Mutating a nanobody against a rosid RNA polymerase subunit

The target is a DNA-directed RNA polymerase subunit from rosids, or possibly one domain of it: MFLPHKGDILEGVVHHVYRLGVFLRCGPVKYVFLSARKMPNYRYVVGEKPVFLHDDLARIEKDVVVRFEVLGVRWIERREDITKEFMMLASLQGDMLGPVTGPDGLDL

The starting nanobody, numbered sequentially rather than by an antibody scheme, is: EVQLVESGGGQVETGGSLRLSCQASGSTSSILVLAWFRQRPGKEREFVATIFLFIGPTTYGSSVKGRFTISRDNAKSTVYLQMNSLKPEDTAVYYCYAELRNSVSWGQGTQVTVSS

A model of the two together, with the target as the first chain:
Amino acid sequence: MFLPHKGDILEGVVHHVYRLGVFLRCGPVKYVFLSARKMPNYRYVVGEKPVFLHDDLARIEKDVVVRFEVLGVRWIERREDITKEFMMLASLQGDMLGPVTGPDGLDL
Amino acid sequence: EVQLVESGGGQVETGGSLRLSCQASGSTSSILVLAWFRQRPGKEREFVATIFLFIGPTTYGSSVKGRFTISRDNAKSTVYLQMNSLKPEDTAVYYCYAELRNSVSWGQGTQVTVSS
């Protein structure tokens, strides 16, 4: 059973980008919200493919793998079926957090 | 563009309830996110509740979860914040927020004062 806790360091893949923040998927958890306020030194860049761009040119955009710290976990009450889901809140305010790139593009 | 007008603020006793409304006008079909923020005295503007109109669950700030409910009336381009079990620390100016692809809009705010 996947049971994330506050303080865990996890990786997820961005699936939606909003000015307020991004949603990532992390294993069975579809909704990991990384608020823009928890993304130090990133700025939102508007366009057809919105992106958060770091001062060091790192990019957080759809399909990018991001390493984050869990700030908290919440239940989501979905009315579409009987199952309940977890949501995680994420932060990049620690060391060694942010987009993760594999060597030589092997991450696809 | 989008214009936002809040209403429903006022004074209420601890434990009471208020319902805030935010009427959106203009290019409302282009809205991607609707949200409520608040600014308590001496604090920075802080997140309260968000509806993501396409993908994402509603989200709430930890201090209001279980007490506040965000909802939307699609036909009237109106977003609501139902505030129950109000506490003195909920005293703030509450702002409506709309995000479009290339811009954001803020309302002018509505004062909520919770007395002991």

Every structure and every effect on binding here is a computed prediction, plausible perhaps, but not measured.

1. Phe52, in the binder's CDR2, rests against the target's aromatic Tyr18, Phe23 and Phe33. What does p.Phe52Ile do to binding? Result: predicted binding becomes far weaker than for the starting design, which remains the reference. The variant has no reliable pose, so its contacts cannot be read. Isoleucine is hydrophobic too, but a short, branched chain probably cannot replace a flat ring among other rings.

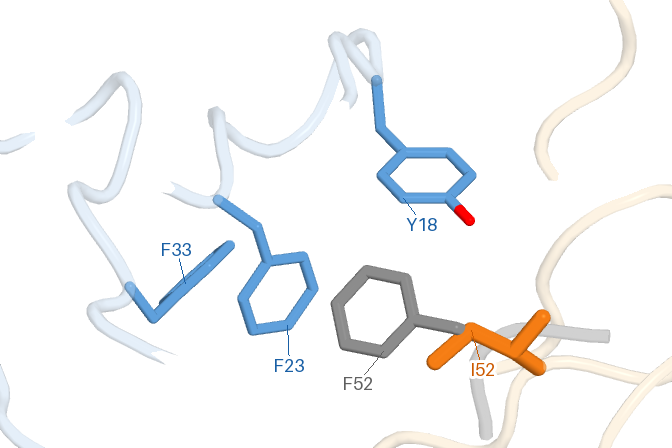
Here p.Phe52Ile is laid onto the reference pose, with the old side chain gray, the new one orange, and target Tyr18, Phe23 and Phe33 blue. The close-ups each come from a single predicted structure, whose polar contacts are dashed; the description keeps to bonds found in a majority of the models.

2. Is p.Phe52Met, which offers those same target rings a flexible side chain, a good or a bad idea? Result: a bad idea, as modelled binding drops steeply. No convincing complex forms, and Phe52 stays. Methionine often sits well beside aromatic residues, so this site seems to require more than greasiness.

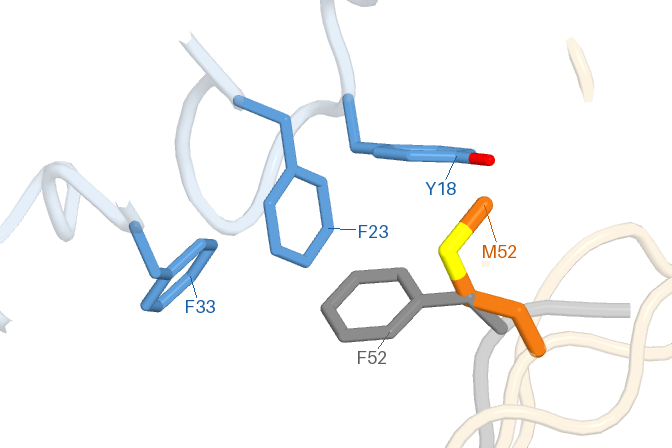
The p.Phe52Met variant is overlaid on the reference pose beside target Tyr18, Phe23 and Phe33.

3. Arg101, in the binder's CDR3, only grazes target Arg19, Tyr44, Val46, Gly47 and Glu48. Would p.Arg101Leu disrupt binding? Result: yes, binding is predicted to weaken, and the mutation is set aside. The binder's placement becomes uncertain. Such light contacts explain little, though losing a positive charge near Glu48 may matter.

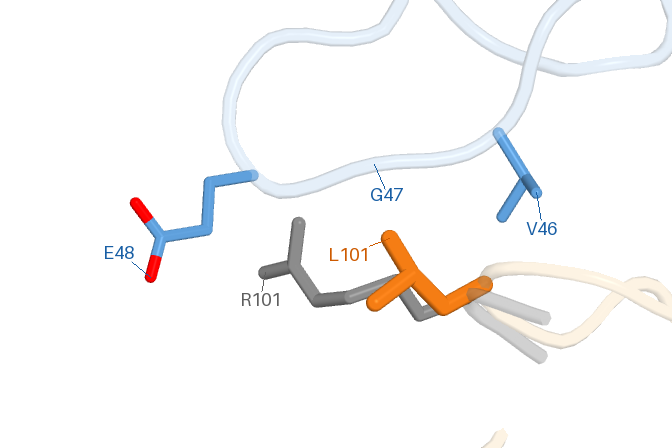
Target Val46, Gly47 and Glu48 appear with p.Arg101Leu, superimposed on the reference pose.

4. Back at the binder ring that meets target Tyr18, Phe23 and Phe33, will the target be held less tightly after p.Phe52Lys? Result: yes, far less tightly in the prediction, so the reference stands. No dependable pose emerges. Burying a charge is costly, but since isoleucine and methionine also fare badly, the missing ring is the likelier common cause.

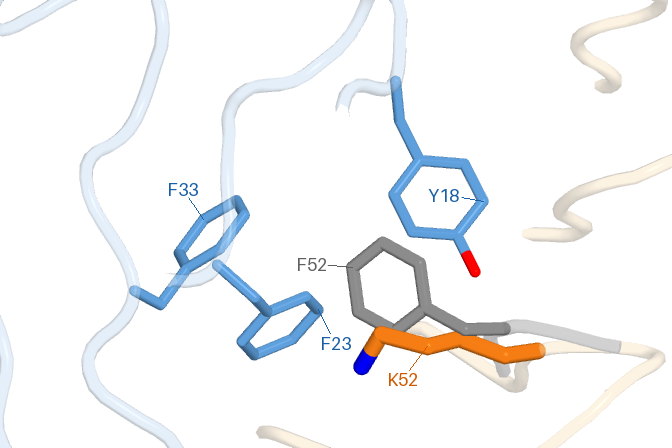
On the reference pose, p.Phe52Lys is drawn with target Tyr18, Phe23 and Phe33.

5. The binder's CDR2 residue Pro57 lies against target Phe23, Tyr31, Ile76 and Met87. How does binding shift, if at all, with p.Pro57Asp? Result: computed binding shifts sharply downward, and proline is retained. The variant cannot be placed with confidence. A carboxylate would presumably shed water on this largely nonpolar surface and get little in return.

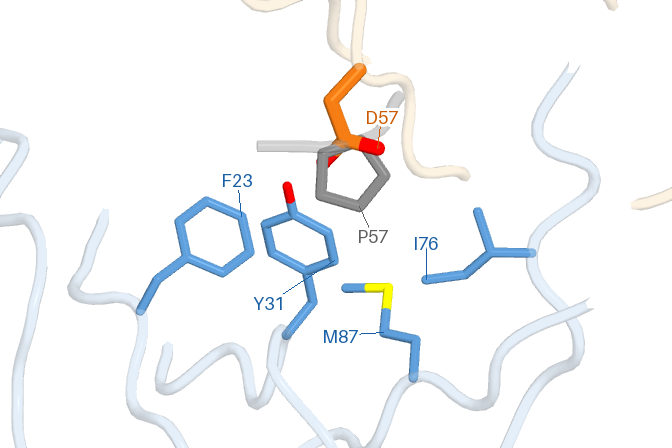
An overlay on the reference pose shows p.Pro57Asp with target Phe23, Tyr31, Ile76 and Met87.

6. Ser103, in the binder's CDR3, just brushes target Arg19. Should we worry that p.Ser103Ala might harm binding? Result: no, it is predicted to leave binding about the same, and the reference is unchanged. Ala103 makes no lasting contact with the target, and the serine hydroxyl appears to contribute little.

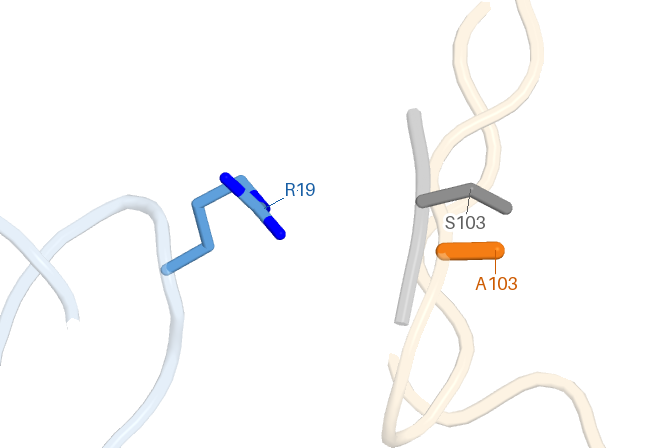
A close view shows p.Ser103Ala and target Arg19.

7. Leu53, in the binder's CDR2, has no consistent contact with the target. What consequence does p.Leu53Asp have? Result: predicted binding becomes stronger, and this variant is the new reference. Asp53 hydrogen-bonds to target Tyr18. Binder Phe54 now settles against target His16, Tyr18 and Phe23, while binder Ile55 gives up its contact with His16 and its backbone hydrogen bond to Tyr18. The gain may come from the new bond, the rearranged loop or both.

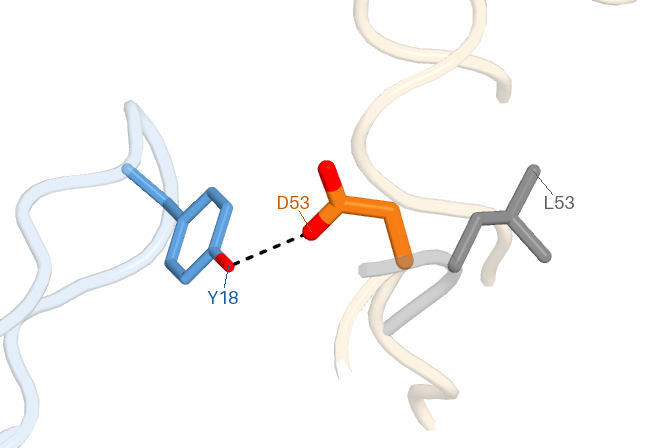
The p.Leu53Asp mutation is shown beside target Tyr18.

8. The binder's Gly56, also in CDR2, barely reaches target Tyr31. Is p.Gly56His a good or a bad idea? Result: neither, as modelled binding holds roughly steady, and glycine stays. His56 hydrogen-bonds to target His16 and Tyr18 and presses against both, as well as Phe23 and Tyr31. Binder Thr50 also meets target Leu20. However, binder Phe54 loses His16, Tyr18 and Phe23, so one ring seems merely to replace another on the same patch.

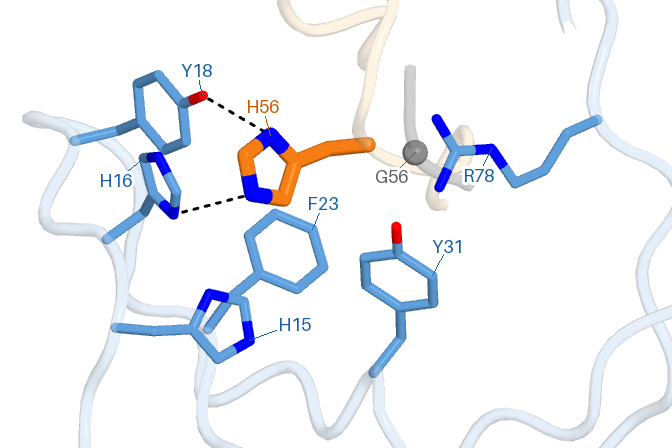
Target His15, His16, Tyr18, Phe23, Tyr31 and Arg78 are drawn around p.Gly56His.

9. Val33, in the binder's CDR1, sits against target Tyr18. Would p.Val33Leu disrupt binding? Result: yes, the predicted disruption is severe, and valine is kept. The variant yields no trustworthy pose. Leucine is only a carbon larger, but it branches farther from the backbone, and the space beside Tyr18 may be too tight for it.

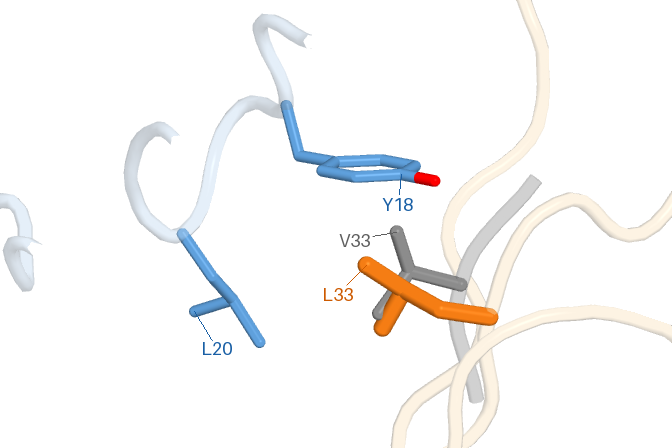
This view shows p.Val33Leu with target Tyr18 and Leu20.

10. The binder's CDR3 residue Tyr97 leans on Leu20, in a target loop. Will the target be bound less tightly after p.Tyr97Phe? Result: yes, it is expected to be bound less tightly, and the reference holds. The pose becomes doubtful. Only the hydroxyl is removed, which suggests that it has a role, though the contact with Leu20 does not reveal what that is.

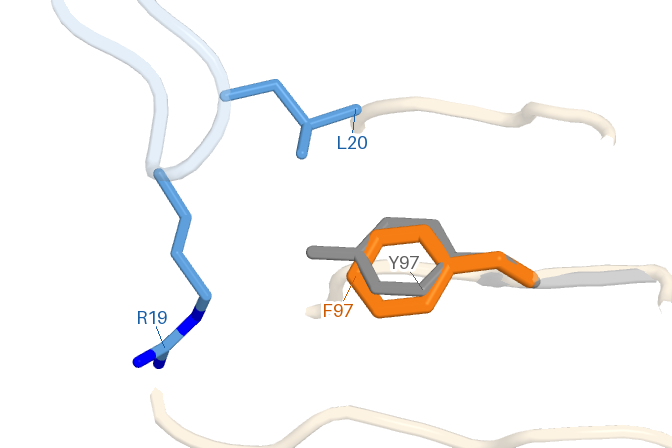
Laid onto the reference pose, p.Tyr97Phe appears with target Arg19 and Leu20.

11. Which way, if either, does binding move when p.Tyr97Val replaces that same ring beside target Leu20? Result: it moves far downward in the prediction, and tyrosine remains. No firm placement is found. Valine lacks both ring and hydroxyl, and the larger penalty than with phenylalanine suggests that the ring has value of its own.

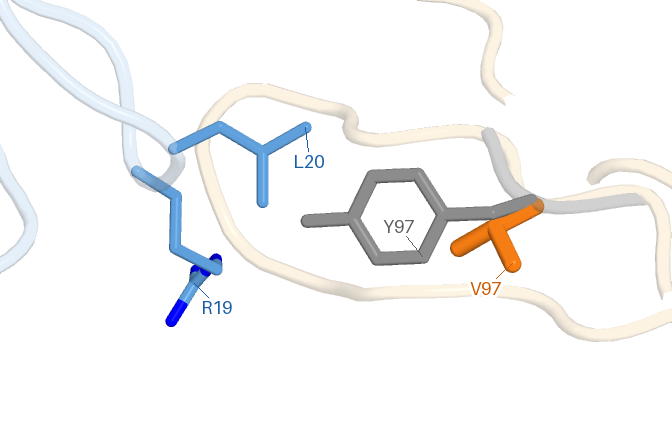
Target Arg19 and Leu20 accompany p.Tyr97Val in an overlay on the reference pose.

12. With p.Tyr97Leu, the binder's partner for target Leu20 becomes another leucine. Is there cause to worry about binding? Result: yes, it is predicted to worsen greatly, so the mutation is dropped. The complex is again too uncertain to read. A longer aliphatic chain apparently cannot supply tyrosine's reach and flat face either.

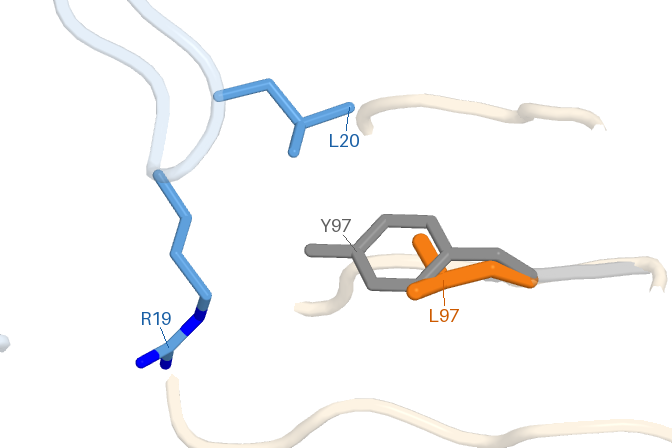
The p.Tyr97Leu variant is set on the reference pose with target Arg19 and Leu20.

13. Asn102, in the binder's CDR3, makes only glancing contact with target Arg19, Val46 and Gly47. What does p.Asn102Leu mean for binding? Result: computed binding becomes stronger, and the reference is now p.Leu53Asp + p.Asn102Leu. Leu102 lies against target Gly47, and binder Arg101 gains contact with target Pro50. Glycine leaves its backbone accessible, and covering it with leucine probably helps seat CDR3 along this target loop.

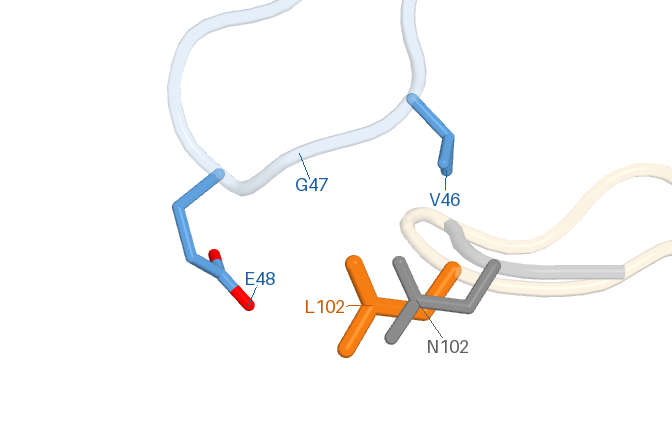
A close view shows p.Asn102Leu with target Val46, Gly47 and Glu48.

14. The binder's CDR1 residue Leu32 touches target Tyr18. Is p.Leu32Phe a good or a bad move? Result: a bad one, as predicted affinity falls a long way, and leucine stays. Phe32 still touches Tyr18, but binder Arg101 comes away from target Gly47 and Pro50. The extra bulk may push CDR3 out of position, so a mutation can keep its own contact and still cost others.

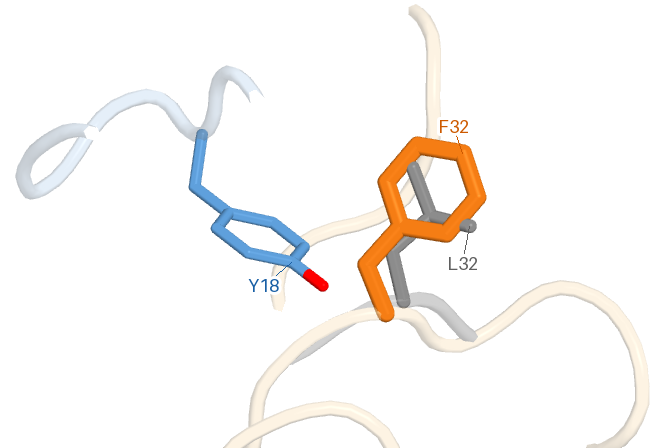
The p.Leu32Phe mutation is pictured with target Tyr18.

15. Binder Arg101 now runs along target Gly47, Glu48 and Pro50. Would p.Arg101Thr disturb binding? Result: yes, modelled binding is badly disrupted, and arginine is retained. No credible pose remains. Like leucine in step 3, threonine is shorter and uncharged, which points to a need for length, positive charge or both.

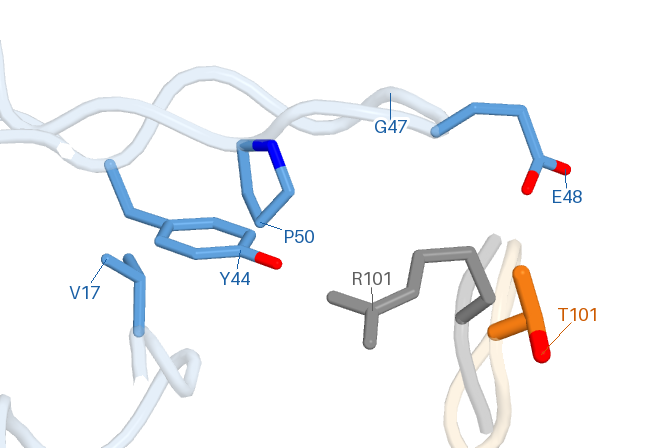
Superimposed on the reference pose, p.Arg101Thr is shown with target Val17, Tyr44, Gly47, Glu48 and Pro50.

16. Binder Pro57 still contacts target Phe23, Tyr31, Ile76 and Met87. Will the target be held less tightly after p.Pro57Phe? Result: no, more tightly according to the prediction, and the mutation joins the reference. Phe57 nestles against target Phe23, Phe33, Met87 and Leu89, while binder Ile55 picks up Phe23 and Tyr31. A large ring likely suits this hydrophobic strand surface, where aspartate fares so poorly. That seems to outweigh the losses: binder Phe37 leaves target Leu20, binder Arg101 leaves target Gly47, and binder Asp53 no longer hydrogen-bonds to target Tyr18.

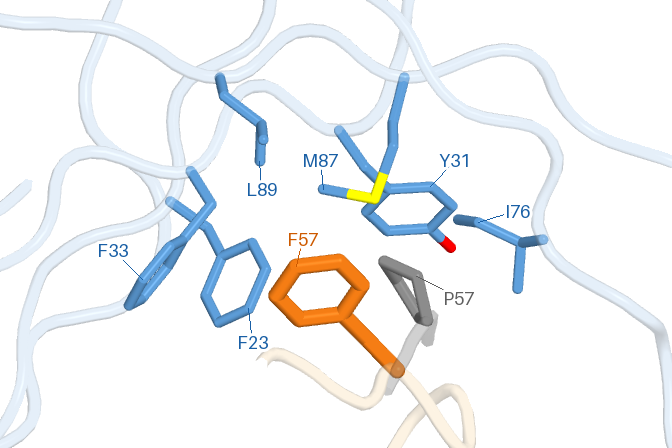
Target Phe23, Tyr31, Phe33, Ile76, Met87 and Leu89 are drawn around p.Pro57Phe.

17. How does binding shift, if at all, when p.Tyr97Gly removes the binder side chain resting on target Leu20? Result: predicted binding shifts steeply downward, and the reference stands. Gly97 has no stable contact with the target, and a new one between binder Ile55 and target Ile76 does not compensate. Glycine probably leaves a gap beside Leu20 and may also loosen the base of CDR3.

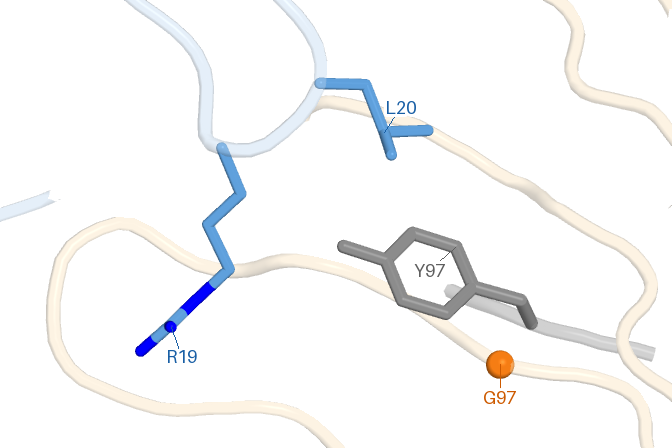
This view shows p.Tyr97Gly with target Arg19 and Leu20.

18. In the current reference, binder Arg101 hydrogen-bonds to the backbone of target Val17 and lies against Glu48 and Pro50. Should we fear for binding with p.Arg101Lys? Result: no, computed binding is about the same, and arginine stays. Lys101 rests on Glu48 and forms a salt bridge with it, perhaps offsetting the lost Val17 and Pro50 contacts. Set beside leucine and threonine, this suggests that a long, positive side chain is what counts.

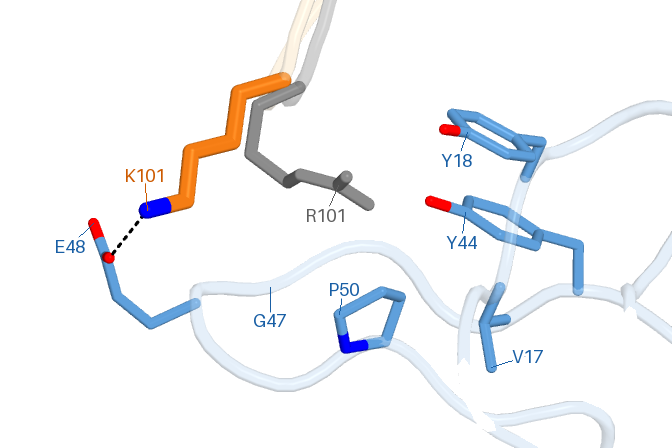
The p.Arg101Lys mutation appears with target Val17, Tyr18, Tyr44, Gly47, Glu48 and Pro50.

19. Binder Phe57 spans target Phe23, Phe33, Met87 and Leu89. What consequence does p.Phe57Val have? Result: predicted binding becomes weaker, and phenylalanine is kept. Val57 holds on to Phe23 and Met87 but misses Phe33 and Leu89, although binder Arg101 regains target Gly47. Valine seems chemically suitable but too small to cover the patch.

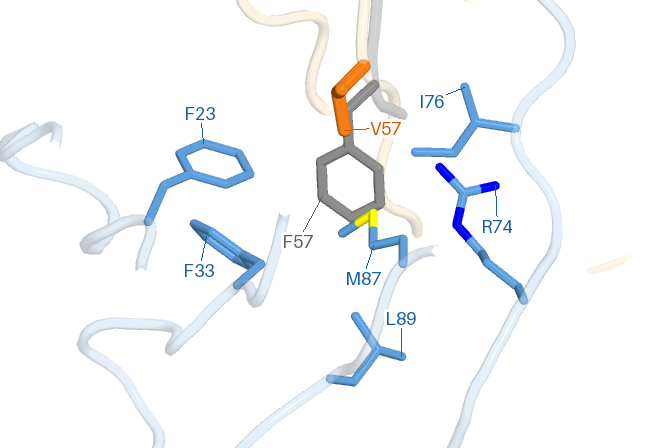
A close view shows p.Phe57Val with target Phe23, Phe33, Arg74, Ile76, Met87 and Leu89.

The best design overall is p.Leu53Asp + p.Pro57Phe + p.Asn102Leu, which is predicted to bind far better than the starting nanobody and has a confidently modelled interface. Its sequence is: EVQLVESGGGQVETGGSLRLSCQASGSTSSILVLAWFRQRPGKEREFVATIFDFIGFTTYGSSVKGRFTISRDNAKSTVYLQMNSLKPEDTAVYYCYAELRLSVSWGQGTQVTVSS

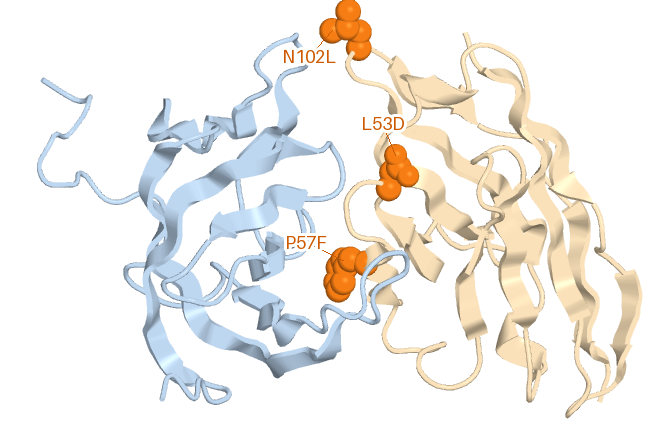
The whole final complex is shown with the target pale blue, the binder pale orange, and the side chains that differ from the start as orange spheres.

What does this target want from a binder? The predictions favor aromatic rings from CDR2 on the target's strands. Binder Phe52 meets Tyr18, Phe23 and Phe33, and isoleucine, methionine and lysine are all poor substitutes. Binder Phe57 extends the cover to Met87 and Leu89 and does better than proline or valine, while aspartate there is strongly disfavored. At binder position 53, by contrast, aspartate is preferred to leucine. Its hydrogen bond is absent from the final model, so any lasting benefit may lie in how it positions binder Phe54.

Along the target's loops, the predictions favor tyrosine at binder position 97 against Leu20, where even phenylalanine falls short. They also favor arginine or lysine at 101 near target Glu48, and leucine at 102 over target Gly47. Binder Glu99 hydrogen-bonds to the backbone of target Arg19 in both the starting and final designs, but no step tests its importance.

The models argue against enlarging binder Leu32 or Val33 beside target Tyr18, removing the rings at binder positions 52, 57 or 97, and putting a shorter, neutral residue at 101. Histidine at 56 and alanine at 103 are tolerated without predicted gain, and the histidine is a reminder to weigh new contacts against those they displace.